# Substitutions in a minibinder against a DUF3263 domain-containing protein

The target was the DUF3263 domain-containing protein from *Actinorhabdospora filicis*.

Target sequence: MSLSPLELSVLRFEKAWWKRPGVKEQKIREVFGWTLTQYYQRLNALVERPEAMAAEPRVVRRLQRMRARRMYWQ

Starting binder sequence: PDEDDNSPESRRRRRRLIRRLIRAAERALDEGGSPEAILEILVRFFAAFLSNGFTKAAARVVEIIRAIEDHGDPDPRPIRRALRKLARV

Backbone model:
């Protein structure tokens, strides 16, 4: 089963903005209306999904590495 | 290509991309397309808006995606109205 459109949008946003943490929080509020905490709660849930790995494997693998290193999500 | 680019070239590029989205979505609606078909188009253009730094357009697309997902309403008129509002972004 594929991801929902909103779930896929979150992965695509992470793909586009992961290298730009300084402005990422502002863009998250602008695009999704979420706090940084709410955004990463959704990403953490997606990282567990096989469908997310299928859709954006490089994004998911990067997030898994960051979580294993206990880095804050930006 | 990120945020804050308000050049005439960037605005023209954004308008063209918005028009392409609207044409694709309205064609799908005219052909009796399912909400899933419309959502697929919206997600594709969301990614295109992000890659061009068109954050306001991307935000409007997310609003439309959420509205379709929350209601599942087969009536195309609210979707068409939302697309017309997007043209003003």
């Amino acid at each position: 089963m594929s991801l929902s459109p909103l779930e896929l949008s979150v992965l695509r946003f992470e793909k586009a903005w992961w290298k730009r943490p300084g402005v990422k929080e502002q863009k998250i509020r602008e695009v999704f209306g979420w706090t940084l905490t709410q955004y990463y709660q959704r990403l953490n849930a997606l990282v567990e999904r096989p469908e997310a790995m299928a859709a954006e494997p490089r994004v998911v693998r990067r997030l898994q590495r960051m979580r294993a290193r206990r880095m804050y999500w930006q | 290509p990120d945020e804050d680019d308000n050049s005439p070239e960037s605005r023209r590029r954004r308008r063209r991309l918005i028009r392409r989205l609207i044409r694709a979505a309205e064609r799908a609606l005219d052909e009796g397309g399912s909400p899933e078909a419309i959502l697929e188009i919206l997600v594709r253009f969301f990614a295109a808006f992000l890659s061009n730094g068109f954050t306001k357009a991307a935000a409007r697309v997310v609003e439309i995606i959420r509205a379709i997902e929350d209601h599942g309403d087969p009536d195309p008129r609210p979707i068409r109205r939302a697309l017309r509002k997007l043209a003003r972004v």

All structures and binding changes described here were predicted by computation rather than observed in experiments.

## 1. L50F

The substitution L50F, in the binder's second helix, was predicted to impair binding severely. Leu50 had rested against Phe13 and Ala16 of the target, whereas the phenylalanine mutant could not be placed on the target with any confidence. The ring may have been too large for this spot, though without a reliable structure that remained an inference.

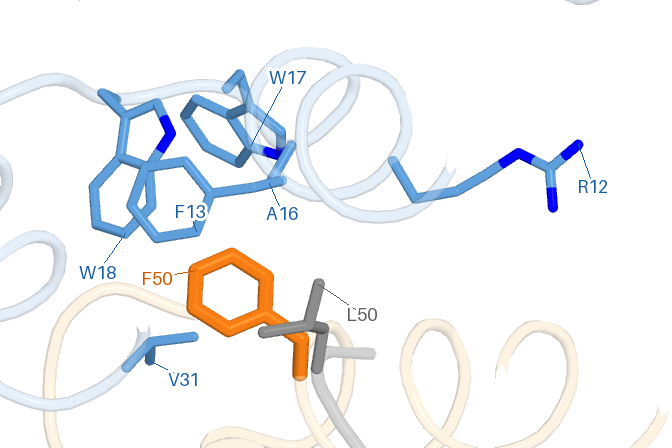
L50F near target Phe13, Ala16 and Trp17, with the old side chain in gray, the new one in orange and target residues in blue. Only one of the repeated predictions is pictured each time, with dashes for its possible hydrogen bonds; the text counts only contacts that most of the models share.

## 2. L50R

L50R brought a large predicted loss. Again no dependable binding arrangement emerged to replace the one in which leucine met target Phe13 and Ala16. Arginine is long and charged, so it plausibly suited this nonpolar patch poorly, and its size was a feature it shared with phenylalanine.

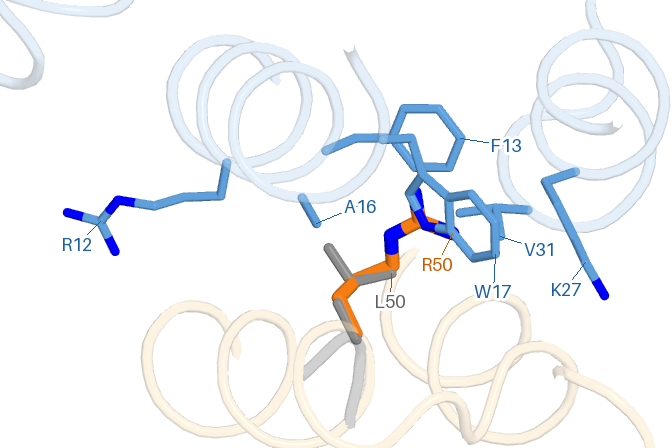
L50R laid onto the earlier design's pose, with target Arg12, Phe13 and Ala16.

## 3. I65M

With I65M, in the third helix, predicted affinity was lower. Ile65 had packed against target Pro5, while methionine only grazed Pro5 and Ser9. One turn along, binder Glu69 lost its hydrogen bond to the backbone of target Leu6. The compact isoleucine may have seated this end of the helix better than the flexible methionine did.

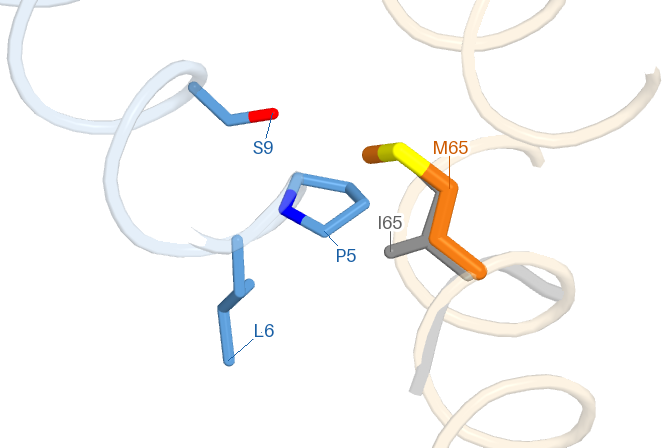
I65M beside target Pro5, Leu6 and Ser9.

## 4. V43Y

V43Y, in the second helix, left predicted affinity essentially unchanged. Valine had contacted target Pro5 and Leu8, and the longer tyrosine lay against Leu8, Ser9 and Arg12. Binder Pro1 and Asp2 gained packing with target Trp18, and Asp2 hydrogen-bonded to the backbone of target Lys19. Meanwhile, binder Leu50 lost its packing with target Ala16, as did binder Thr55 with target Glu30. These changes may have cancelled out, and valine was retained.

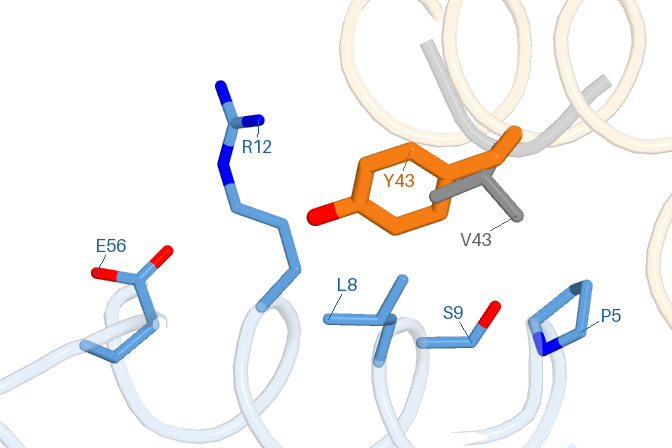
V43Y with target Pro5, Leu8, Ser9 and Arg12.

## 5. L39V

Shortening a side chain of the second helix through L39V was predicted to diminish binding. Both residues packed against target Pro5, so the contacts alone did not explain the difference. Valine branches closer to the backbone and may have covered the proline ring less well.

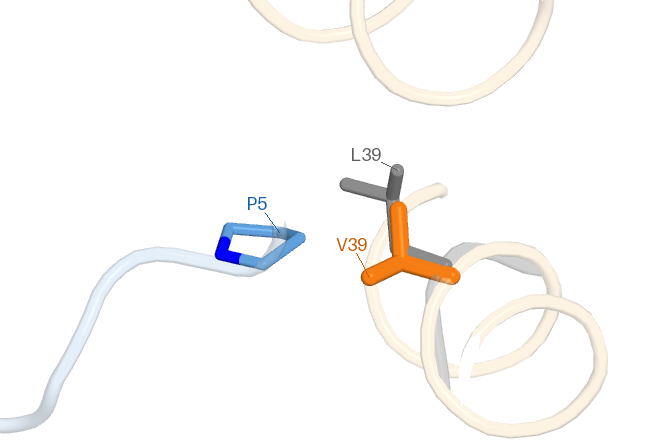
L39V next to target Pro5.

## 6. K56S

K56S, in the third helix, made no appreciable difference to predicted binding. Lysine had only brushed target Glu30, whereas Ser56 hydrogen-bonded to it through the binder's backbone. The neighboring binder residue, Thr55, exchanged its packing against Glu30 for a hydrogen bond. Such bonds compete with water and may have offered little net benefit. The substitution was not kept.

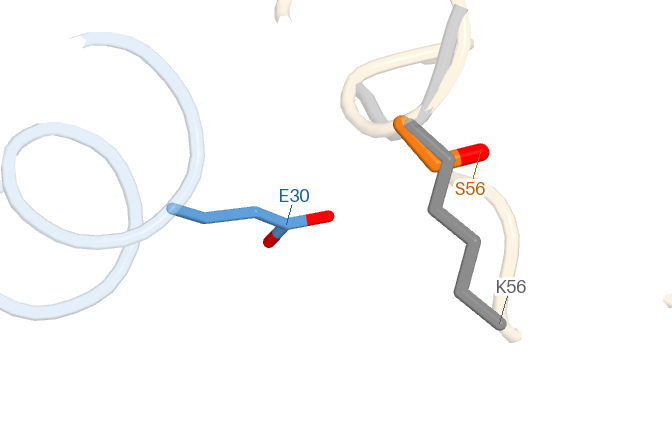
K56S alongside target Glu30.

## 7. L50D

Predicted affinity was lower for L50D. Aspartate stayed against target Phe13, lost the packing with Ala16 and made a hydrogen bond to target Trp17, while binder Thr55 gained one to target Lys27. The loss was milder than with phenylalanine or arginine, consistent with a site of limited room. Still, the new bonds apparently did not repay the cost of putting a charge on a nonpolar surface.

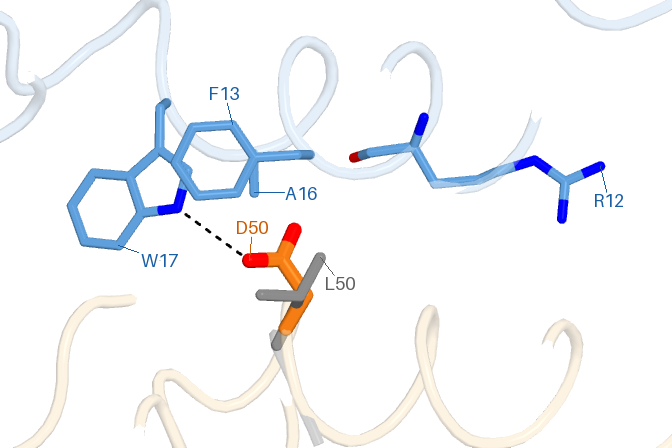
L50D among target Arg12, Phe13, Ala16 and Trp17.

## 8. L39I

L39I was predicted to diminish binding sharply. Isoleucine packed against target Pro5 just as leucine had, leaving the size of the loss unexplained. Both isoleucine and valine branch at the beta carbon, which restricts their conformations in a helix, so this position may have depended on the particular shape of leucine.

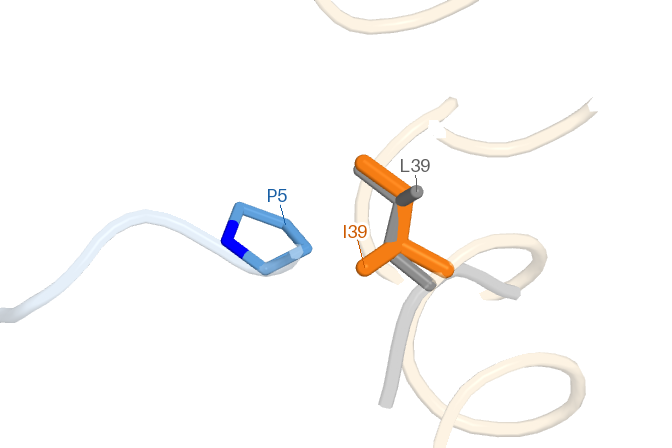
L39I beside target Pro5.

## 9. R44E

The charge reversal R44E, in the second helix, produced a large predicted gain. Arg44 had made no stable contact with the target, but glutamate formed a salt bridge with target Arg12, probably turning an unfavorable proximity of positive charges into an attraction.

The binder's N-terminal loop also engaged more closely. Pro1 packed against target Trp18, and Asp2 both packed against target Lys19 and hydrogen-bonded to its backbone. Binder Leu50 lost its contact with target Ala16. The salt bridge was the most direct explanation, although the loop may have contributed. This mutant became the parent sequence.

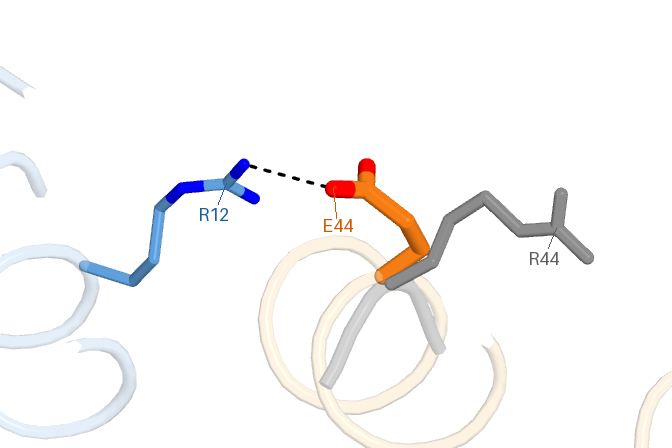
R44E with target Arg12.

## 10. D2E

On the new parent sequence, D2E was about neutral for predicted binding. Asp2, in the N-terminal loop, had packed against target Trp18, Lys19 and Val23 and hydrogen-bonded to the backbone of Lys19 and Arg20. Glutamate held none of these steadily, and binder Phe46 lost its packing with target Phe13. The contacts did not explain why this cost so little, though the conserved negative charge may have helped. Aspartate was retained.

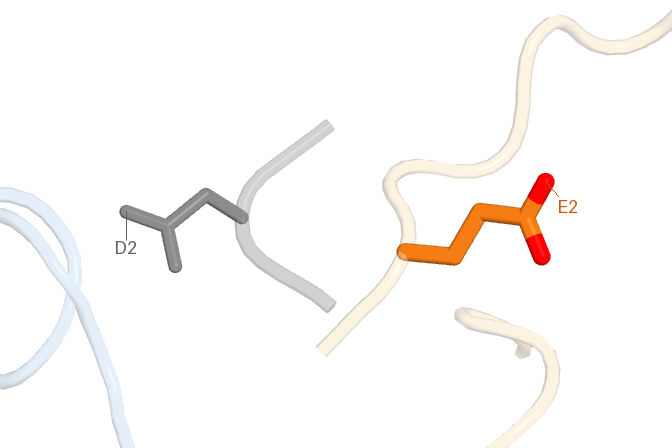
D2E with the old binder laid onto the new pose and no target residue close enough to draw.

## 11. F54Q

Predicted affinity stayed much the same with F54Q, in the loop between the second and third helices. Neither phenylalanine nor glutamine made a lasting contact with the target, which fitted the indifference to side-chain chemistry. Binder Asp4 came near the similarly charged target Glu30 without an evident net penalty. The parent sequence was left as it was.

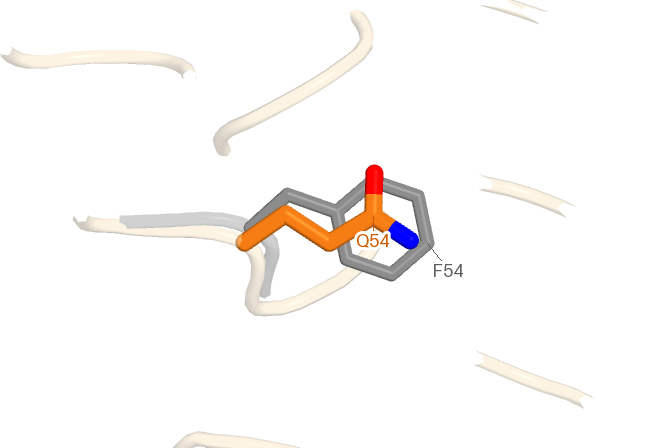
F54Q, with no target residue near enough to be shown.

## 12. A59F

A59F, in the third helix, was predicted to impair binding. Alanine had lightly touched target Glu30 and Val31. Phenylalanine packed against Val31, and binder Phe46 gained contact with target Phe32. However, binder Thr55 lost its packing with target Lys27, and binder Asp4 approached target Glu30. That approach had also occurred in the neutral F54Q mutant, so disturbance around Thr55 by the bulky ring seemed the likelier cause.

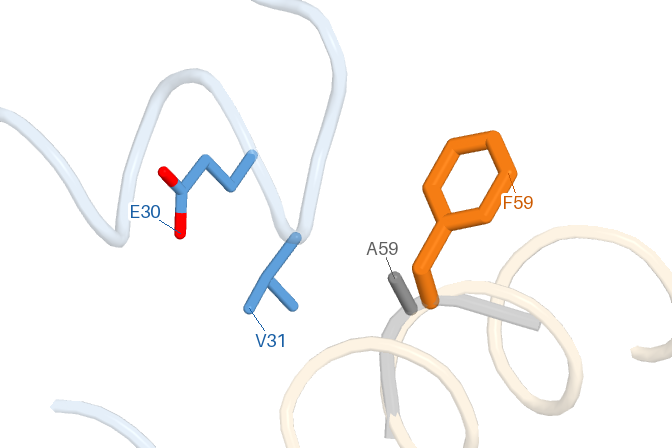
A59F beside target Glu30 and Val31.

## 13. P1M

At the binder's N-terminus, P1M led to a predicted loss. Proline had rested on target Ala16 and Trp18, whereas methionine merely skimmed target Arg20. Binder Asp2 also lost its packing with target Lys19 and its hydrogen bonds to the Lys19 and Arg20 backbone. Binder Leu50 regained target Ala16, apparently without compensating. The rigid proline may have helped to position its neighbor against the target's loop.

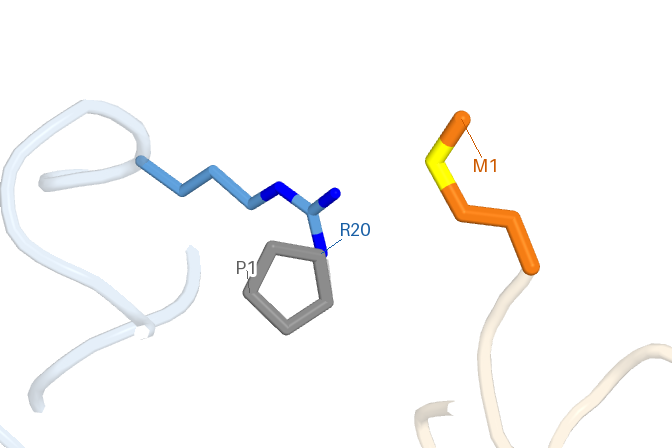
P1M near target Arg20, with the old binder laid onto the new pose.

## 14. D2N

The D2N mutant had lower predicted affinity. Asparagine kept none of aspartate's contacts with the target loop or Val23. In addition, binder Pro1 came away from target Trp18, and binder Asp4 lost its salt bridge with target Lys27. Glutamate had been tolerated despite also losing the direct contacts, which suggested that negative charge mattered more than exact shape near target Lys19 and Arg20.

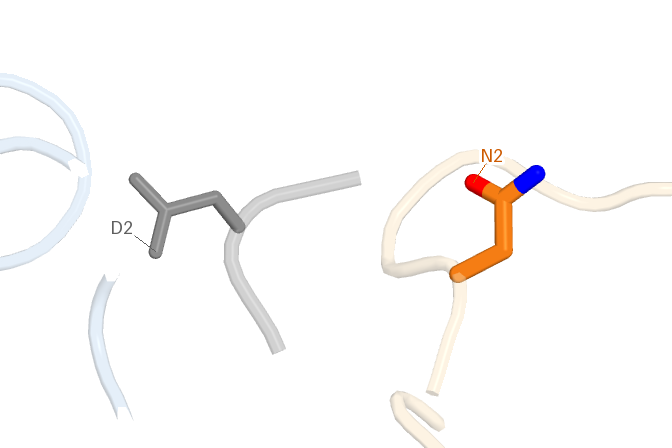
D2N with the old binder laid onto the new pose and no target residue within drawing range.

## 15. L50I

L50I was predicted to boost binding. Isoleucine packed against target Phe13, as leucine had in the parent sequence, and binder Phe46, one turn away, gained packing with target Phe32. Unlike phenylalanine, arginine or aspartate, isoleucine preserved both the volume and the aliphatic character of leucine. Its different branching may have let the helix settle more closely against the target's aromatic residues. The substitution joined R44E in the parent sequence.

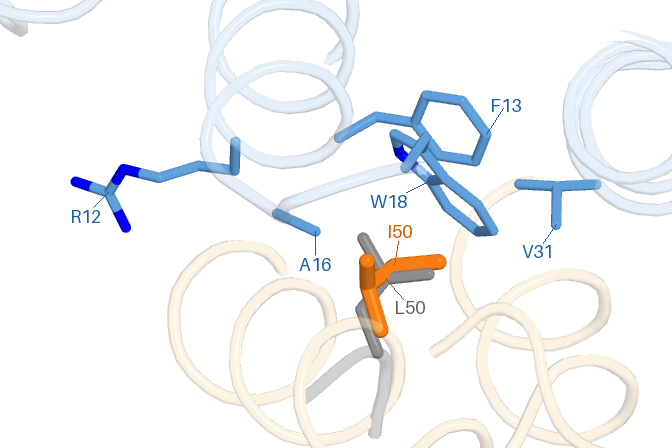
L50I with target Phe13, Ala16, Trp18 and Val31.

## 16. E44P

E44P resulted in a predicted loss. The salt bridge from Glu44 to target Arg12 disappeared, and proline made no steady contact in its place. Binder Pro1 and Asp2 lost their packing with target Trp18, and Asp2 its hydrogen bond to the backbone of target Lys19. New packing of binder Ile50 and Ala58 against target Val31, and of binder Ile65 against target Leu6, did not make up the difference. Besides removing the charge, proline may have distorted the second helix. Glutamate was retained.

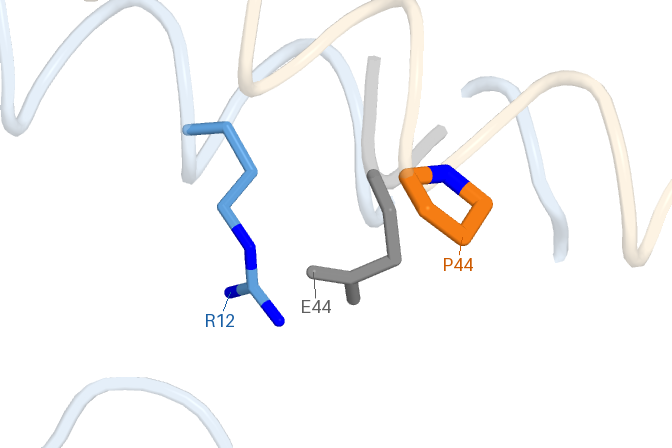
E44P next to target Arg12.

## The resulting design and what the predictions favored

The best design was R44E/L50I, with a predicted affinity far higher than that of the starting binder and a confidently modelled interface.

Final binder sequence: PDEDDNSPESRRRRRRLIRRLIRAAERALDEGGSPEAILEILVEFFAAFISNGFTKAAARVVEIIRAIEDHGDPDPRPIRRALRKLARV

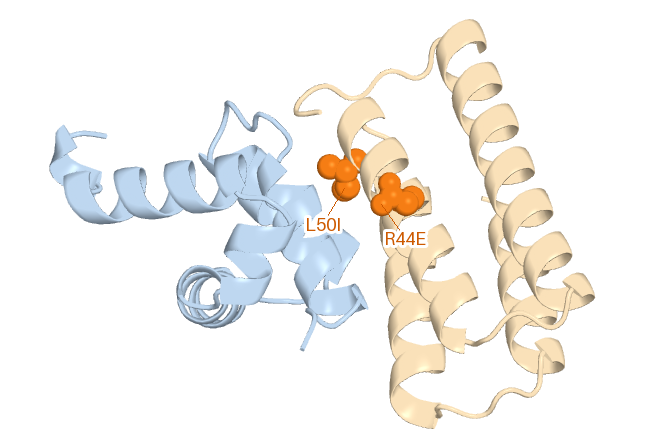
The whole final complex, with the target in pale blue, the binder in pale orange and the side chains changed by R44E/L50I as orange spheres.

The predictions favored a nonpolar face built from the binder's second and third helices. Binder Leu39, Val43 and Ile65 gathered around target Pro5, with leucine preferred at 39, isoleucine at 65 and either valine or tyrosine accepted at 43. Binder position 50 was best served by a medium-sized aliphatic residue, particularly isoleucine, against target Phe13. Binder Phe46 spanned target Ser9, Arg12, Phe13, Val31 and Phe32, while binder Arg66 and Glu69 hydrogen-bonded to the target's backbone, though these three were never varied.

Around that face, the predictions favored acidic binder residues opposite basic target residues. The clearest case was Glu44 against target Arg12. In the N-terminal loop, proline was preferred at position 1 against target Trp18, followed by a negative charge at position 2.

The changes they disfavored in the binder were large or charged residues at 50, beta-branched residues at 39, methionine at 1 or 65, a bulky ring at 59, proline at 44 and a neutral amide at 2.